Tuning a nanobody against peptide deformylase

The target is a peptide deformylase from Planctomycetota, possibly one domain of it: MEADPQSLEIVIHPHEVLRQQAEPVAAVTDEVRGVAGRMIELMHEAPGVGLAAPQVGLSWRLFVVNATGEPGDDVVFINPRFIELGRDQDVYDEGCLSLPEITVNVRRPTRAVIEAQGLDGEVFRLESDEFPARVWQHEYDHLDGVLIIDKMSPTDRIANRVALKALEEG

The starting binder is a nanobody: QVQLQESGGGLVQPGGSLRLSCAASGDISRILVLGWYRQSPGKQRELVATISNKGRTKHVYSVKGRFTISRENAKNAWYLQMNSLKPEDTGVYYCHAPLGVEIQSWGQGTQVTVSS

Structure prediction before any mutation:
Amino acid sequence: MEADPQSLEIVIHPHEVLRQQAEPVAAVTDEVRGVAGRMIELMHEAPGVGLAAPQVGLSWRLFVVNATGEPGDDVVFINPRFIELGRDQDVYDEGCLSLPEITVNVRRPTRAVIEAQGLDGEVFRLESDEFPARVWQHEYDHLDGVLIIDKMSPTDRIANRVALKALEEG
Amino acid sequence: QVQLQESGGGLVQPGGSLRLSCAASGDISRILVLGWYRQSPGKQRELVATISNKGRTKHVYSVKGRFTISRENAKNAWYLQMNSLKPEDTGVYYCHAPLGVEIQSWGQGTQVTVSS
């Protein structure tokens, strides 16, 4: 049974799928290509620079990124893994399409080397010490059921308390 | 949410100059990349330039050498200096800031018209 790409929509915390460990994609099929294409559309409509399959209700190890906003810069990451994460870290603001009104100062490695399969099924490798590295790490966390609200400082917890309570009760 | 407001657009002759400003309602020093985009009549919005929190700039080839992006964190603002303007540069210019991953903030847009 195939997932219907046109029925996909962004799910909001505390939806259960956001906390699951996503499963590897066994093969890059037409279903996988169709879902990835729809996720790219949803990412641009939001608008966003990244979106993970759990955020559209699918427990798959797949995310999409477009860090520049250019139509030709969409990248699909299937079964991603980090080959290397740098030791230097920075703290920057992050938001999440599944956590409206939430902003968190998140500490992450500044450099990453990531490996994944593309839509052709071939493995590729990317390296960055700029914004894309942070995006990849954010989307990768979704595949392990990790949200930025797990990374809040005490100050962030106070600042986001009302918005987070509204999401969880609403 | 950081809100963005552009200013500095207008009507200018070919070869002229304009300086666009984007004012942010919050602290931009914690935002990794700030940008300017434009939308020409009948076209999709396209990137013009970006500047990182470390000052690294990128300009698309069609504006390279003519446009310069800059940021002034102390004023929570960034700018696009546009020189040697051409009719092809006509469009609505938007400032842009991703709020980390997945969420973006866009200004309302400012019209730039280059015509004789």
């Amino acid at each position: 049974m195939e997932a219907d790409p046109q029925s996909l929509e962004i799910v909001i915390h505390p939806h259960e799928v956001l906390r699951q460990q996503a499963e590897p994609v066994a093969a890059v099929t037409d279903e996988v290509r169709g879902v990835a294409g729809r996720m790219i559309e949803l990412m641009h409509e939001a608008p966003g620079v990244g979106l993970a399959a759990p955020q559209v209700g699918l427990s798959w190890r797949l995310f999409v990124v477009n860090a520049t906003g250019e139509p030709g810069d969409d990248v699909v990451f299937i079964n991603p893994r980090f080959i290397e994460l740098g030791r230097d870290q920075d703290v920057y603001d992050e938001g999440c399409l599944s956590l409206p009104e939430i902003t968190v100062n998140v500490r992450r490695p500044t450099r990453a080397v990531i490996e994944a399969q593309g839509l052709d099924g071939e493995v590729f490798r990317l390296e960055s010490d700029e914004f894309p590295a942070r995006v990849w790490q954010h989307e990768y966390d979704h595949l392990d059921g990790v949200l930025i609200i797990d990374k809040m400082s005490p100050t962030d917890r106070i600042a986001n308390r009302v918005a987070l309570k509204a999401l969880e009760e609403g | 949410q950081v809100q963005l407001q552009e200013s500095g657009g207008g009507l200018v002759q070919p070869g002229g100059s304009l300086r666009l400003s984007c004012a942010a309602s919050g602290d931009i020093s914690r935002i990794l990349v700030l940008g300017w985009y434009r939308q020409s009549p009948g076209k999709q919005r396209e990137l013009v330039a970006t500047i990182s929190n470390k000052g690294r700039t990128k300009h698309v080839y069609s504006v390279k050498g003519r446009f310069t992006i800059s940021r002034e964190n102390a004023k929570n603002a960034w700018y696009l200096q546009m020189n040697s303007l051409k009719p092809e540069d006509t469009g609505v210019y938007y400032c842009h800031a991703p709020l980390g991953v997945e969420i973006q903030s866009w200004g309302q847009g400012t019209q730039v018209t280059v015509s004789s």

The target site includes strand residues Gly50 and Tyr92 to Cys96, helical residues from Phe131 to Glu139, and neighbouring loops. Numbering runs sequentially along each chain, not by an antibody scheme. However plausible, these structures and binding effects are computed, not measured. Each round modifies the incumbent, the best design so far.

Round 1. Does the Leu32 to Met variant at least match the starting binder?

Result: Yes, it surpasses it in predicted binding and becomes the incumbent. In CDR1, Met32 keeps leucine's contacts with target Tyr92, Phe131 and Arg134 and adds Glu130, although binder Asn53 loses a hydrogen bond to target Tyr92. A flexible, unbranched chain may fit this patch better.

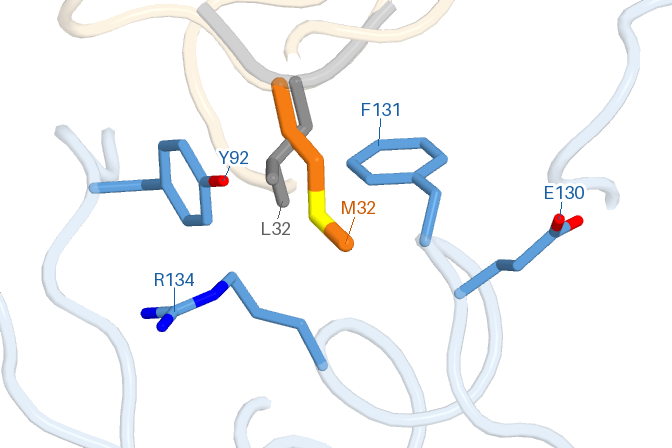
Leu32 to Met (old side chain gray, new orange), with target Tyr92, Glu130, Phe131 and Arg134 in blue. The close-ups each come from a single predicted structure, whose polar contacts are dashed; the text counts only contacts that most of the models share.

Round 2. Which word fits binding after Arg56 to Trp: stronger or weaker?

Result: Weaker, as modelled. This CDR2 arginine forms salt bridges with target Asp129 and Glu130, whereas tryptophan only grazes Glu130. The acidic pair probably prefers a positive partner.

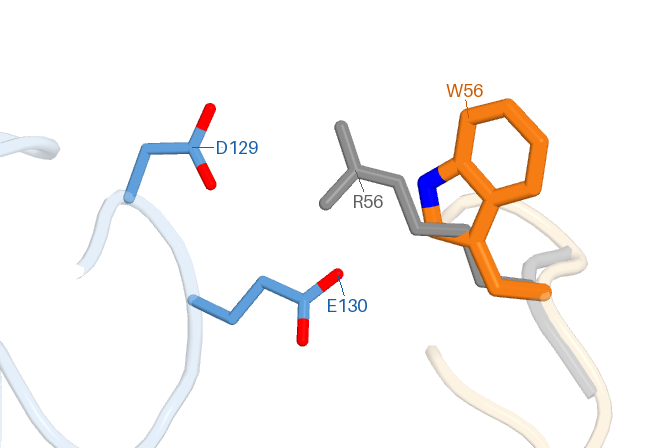
Arg56 to Trp beside target Asp129 and Glu130.

Round 3. Would you keep or drop Met32 to Tyr with Val101 to Ile?

Result: Drop it; predicted binding suffers. Tyr32 trades target Tyr92 and Arg134 for Ala67 and Pro132. In CDR3, Ile101 adds target Phe131, and its backbone hydrogen bond switches from target Gly95 to Val49. Either substitution could be responsible.

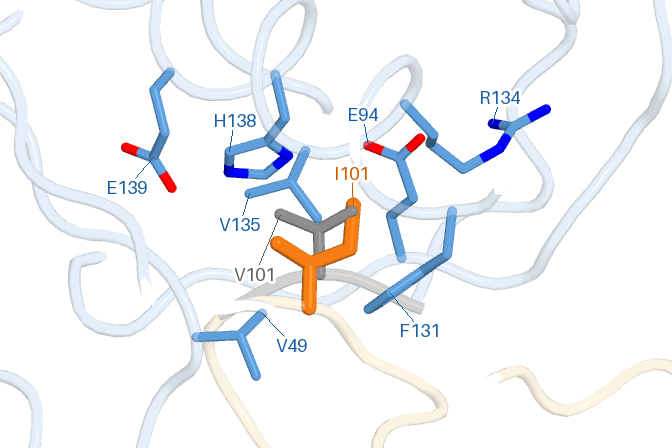
Val101 to Ile among target Val49, Glu94, Phe131, Arg134, Val135 and His138.

Round 4. Do Ile31 to Met and Leu99 to Ala together raise affinity?

Result: Yes, computed affinity improves, and both carry forward. CDR1 residue 31 only brushes target Tyr92 either way. CDR3 residue 99 loses its backbone hydrogen bond to target Gly95, while binder Val101 gains contact with target Phe131. These contacts neither clearly explain the gain nor single out one substitution.

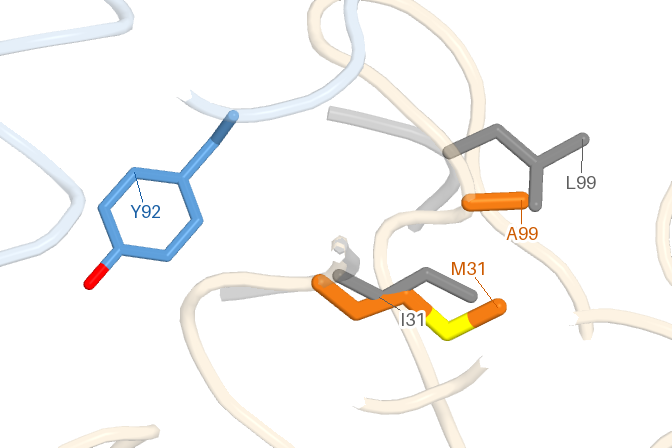
Ile31 to Met and Leu99 to Ala, with target Tyr92.

Round 5. Say we change Glu102 to Gln. Gain, loss or no real change?

Result: A predicted loss. In CDR3, Glu102 hydrogen-bonds to target Gln55 and His142 and lies against Gly50, Cys96, Leu97, His138 and Glu139. Glutamine stays by Cys96 and Leu97 but loses Gln55 and both histidines. The carboxylate seems to suit this pocket despite the nearby negative Glu139.

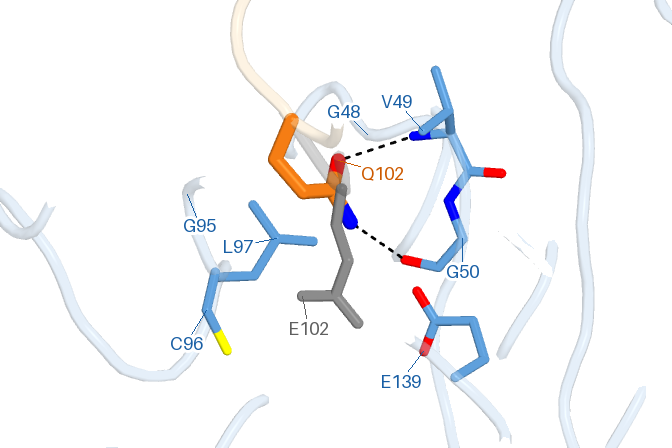
Glu102 to Gln near target Val49, Gly50, Cys96, Leu97 and Glu139.

Round 6. Does Glu102 to Ala hold the target more firmly than the incumbent does?

Result: No, far less firmly in the prediction. Alanine touches only target Gly95, Cys96 and Leu97, the glutamate's hydrogen bonds vanish, and the binder shifts. A methyl group presumably offers too little reach and no polarity.

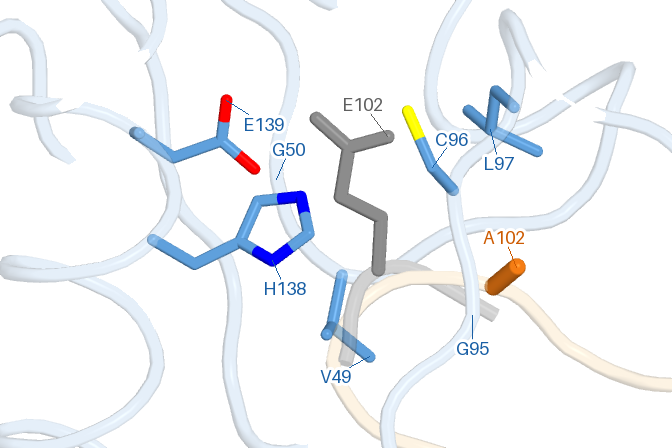
Glu102 to Ala near target Gly95, Cys96, Leu97 and His138.

Round 7. Is Glu102 to Asp with Ile103 to Leu at least as good as the incumbent?

Result: No, its expected binding falls short. Asp102 keeps the charge but loses the bonds to target Gln55 and His142. Its CDR3 neighbour Leu103 leaves target Cys96 and Leu97 for Asp93, Glu94 and Thr103. This round alone cannot separate their effects.

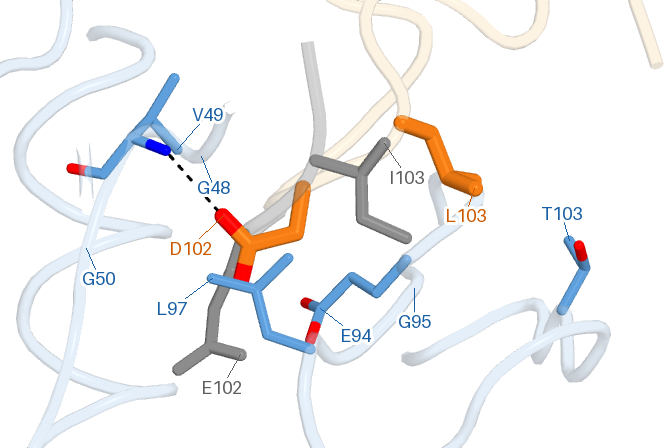
Glu102 to Asp and Ile103 to Leu, with target Val49, Glu94, Gly95, Leu97 and Thr103.

Round 8. Is binding stronger or weaker with Lys54 to Leu and Gly100 to Leu?

Result: It is predicted to be weaker. CDR2 residue 54 gives up its salt bridge with target Asp90. In CDR3, Leu100 rests against target Asp93 and Glu94, which glycine hardly reaches. Lost charge, lost backbone freedom or both may outweigh that packing.

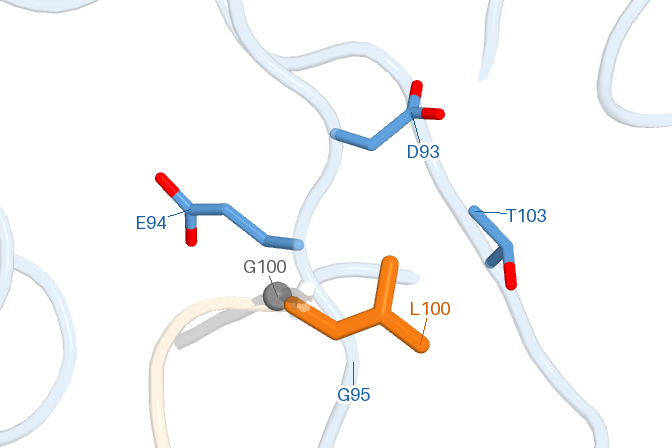
Gly100 to Leu beside target Asp93, Glu94, Gly95 and Thr103.

Round 9. Would you keep or drop Ser29 to Gly with Asn53 to His?

Result: Drop it; modelled binding declines. Before and after, CDR1 residue 29 skims target Tyr92 and CDR2 residue 53 leans on it. Elsewhere, binder Met32 loses target Glu130 and binder Val101 loses target Phe131, but the cause remains unclear.

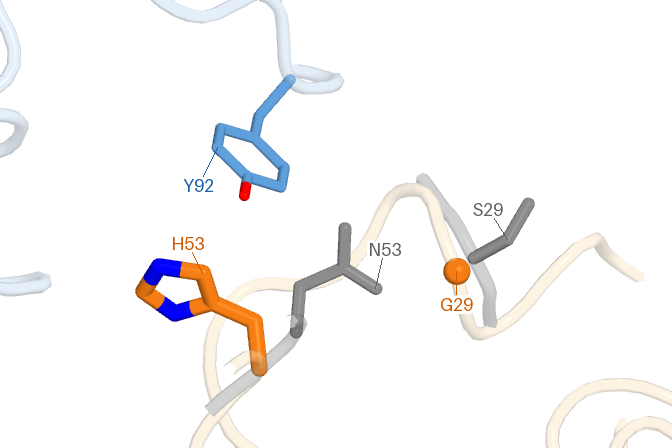
Ser29 to Gly and Asn53 to His around target Tyr92.

Round 10. Is Met32 to Trp a gain-of-affinity substitution?

Result: No, it sharply reduces predicted affinity. Like tyrosine, tryptophan keeps target Glu130 and Phe131 but loses Tyr92 and Arg134. Aromatic rings may be too bulky to sit where methionine does.

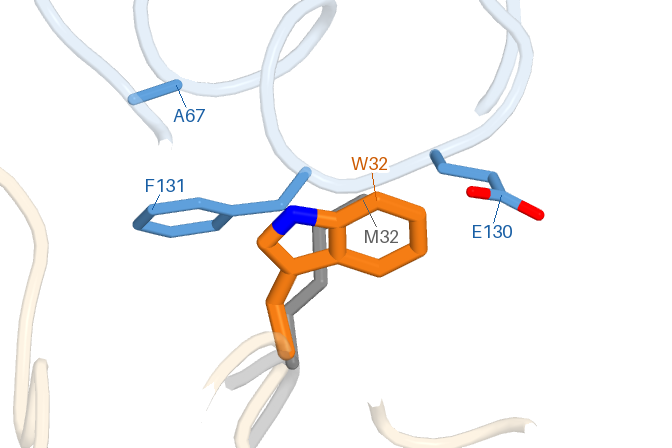
Met32 to Trp near target Ala67, Glu130 and Phe131, with the old binder overlaid on the new pose.

Round 11. Suppose we introduce Glu102 to Asp alone. Gain, loss or no real change?

Result: A large computed loss. One carbon shorter, aspartate again misses target Gln55, His138 and His142, suggesting that length matters alongside charge. The milder loss in round 7 hints that Leu103 partly compensates there.

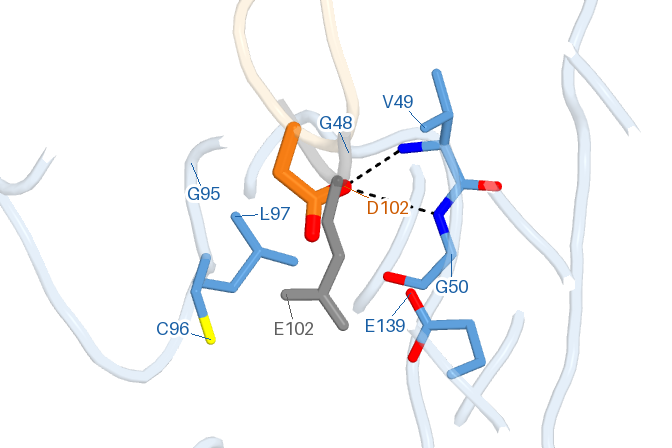
Glu102 to Asp near target Val49, Cys96, Leu97 and Glu139.

Round 12. Does Val33 to Leu leave the target bound more firmly?

Result: No, about as firmly in the model, so valine stays. Both hydrophobic side chains meet target Phe131 from CDR1. Binder Val101 loses its contact with that ring at no evident cost.

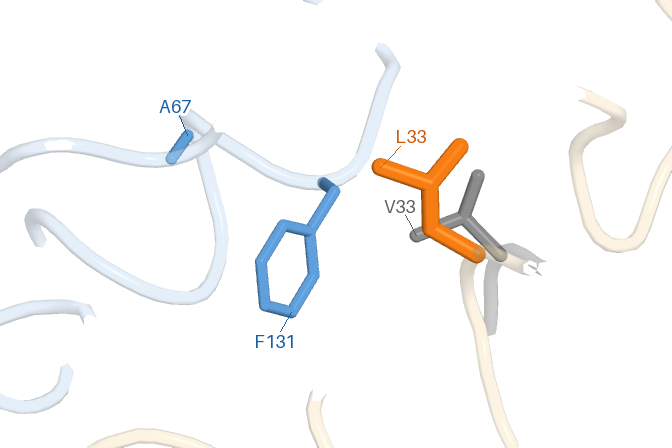
Val33 to Leu beside target Ala67 and Phe131.

Round 13. Does Asn53 to Arg clear the bar set by the incumbent?

Result: No, predicted binding falls far short. Arginine still touches target Tyr92 and adds a salt bridge with Asp90, while binder Met32 loses target Glu130. The contacts do not explain so large a drop.

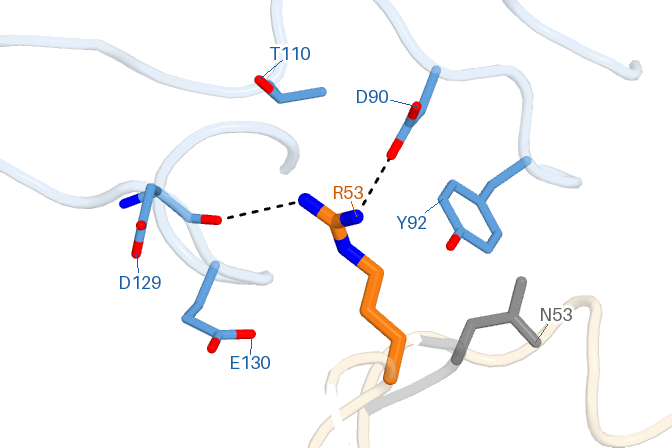
Asn53 to Arg near target Asp90, Tyr92, Asp129 and Glu130.

Round 14. Pick the word for binding after Asn53 to Phe: stronger or weaker?

Result: Much weaker, as computed. Phenylalanine also keeps target Tyr92, but binder Glu102 loses a backbone hydrogen bond with target Val49. Together with histidine and arginine, this suggests that position 53 tolerates extra bulk poorly.

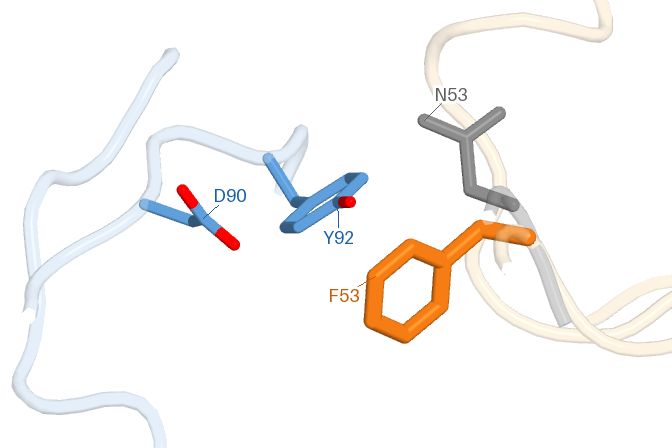
Asn53 to Phe beside target Asp90 and Tyr92.

Round 15. Would you keep or drop Pro98 to Tyr?

Result: Keep it; predicted binding improves. In CDR3, Tyr98 retains proline's contact with target Phe131 and adds Val49, plausibly bridging these hydrophobic residues. The binder also shifts: its Ser52 gains a hydrogen bond to target Glu130, and its Arg30 parts from target Asp93.

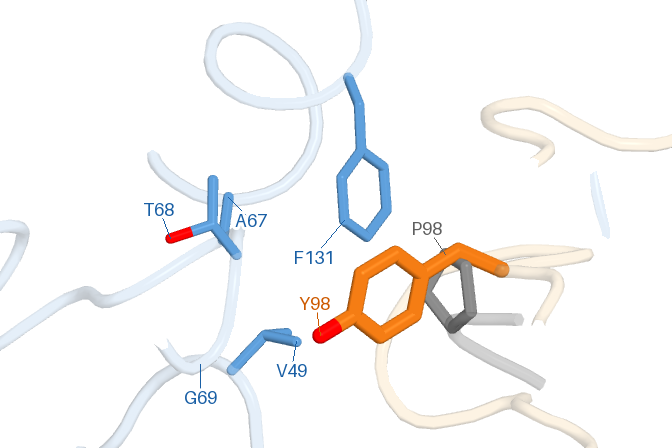
Pro98 to Tyr near target Val49, Ala67, Thr68, Gly69 and Phe131.

The best design carries Met31, Met32, Tyr98 and Ala99, and is predicted to bind far better than the start, with a confidently modelled interface.

Its sequence is: QVQLQESGGGLVQPGGSLRLSCAASGDISRMMVLGWYRQSPGKQRELVATISNKGRTKHVYSVKGRFTISRENAKNAWYLQMNSLKPEDTGVYYCHAYAGVEIQSWGQGTQVTVSS

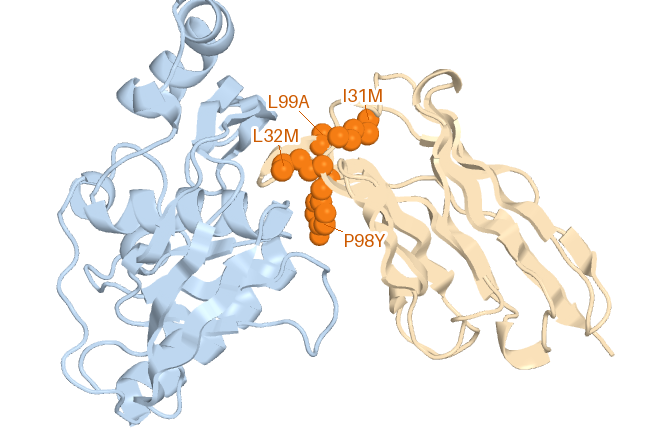
The final complex, target pale blue and binder pale orange, with substituted side chains as orange spheres.

What does this target want? The predictions favor glutamate at binder position 102, apparently for both charge and reach. That preference comes from the earlier pose; in the final one, Glu102 hydrogen-bonds to the backbone of target Val49 and Gly50 and no longer meets the histidines. Beside it, binder Val101 pairs with the backbone of target Asp93 and Gly95 and nestles against the helix.

Around target Phe131, the predictions favor a binder with flexible Met32, valine or leucine at 33, and aromatic Tyr98. They also favor compact Asn53 against target Tyr92, and positive Arg56, perhaps with Lys54, facing the target's acidic loop. They count against aromatics at 32, bulk at 53, tryptophan at 56, and shortening or neutralizing Glu102.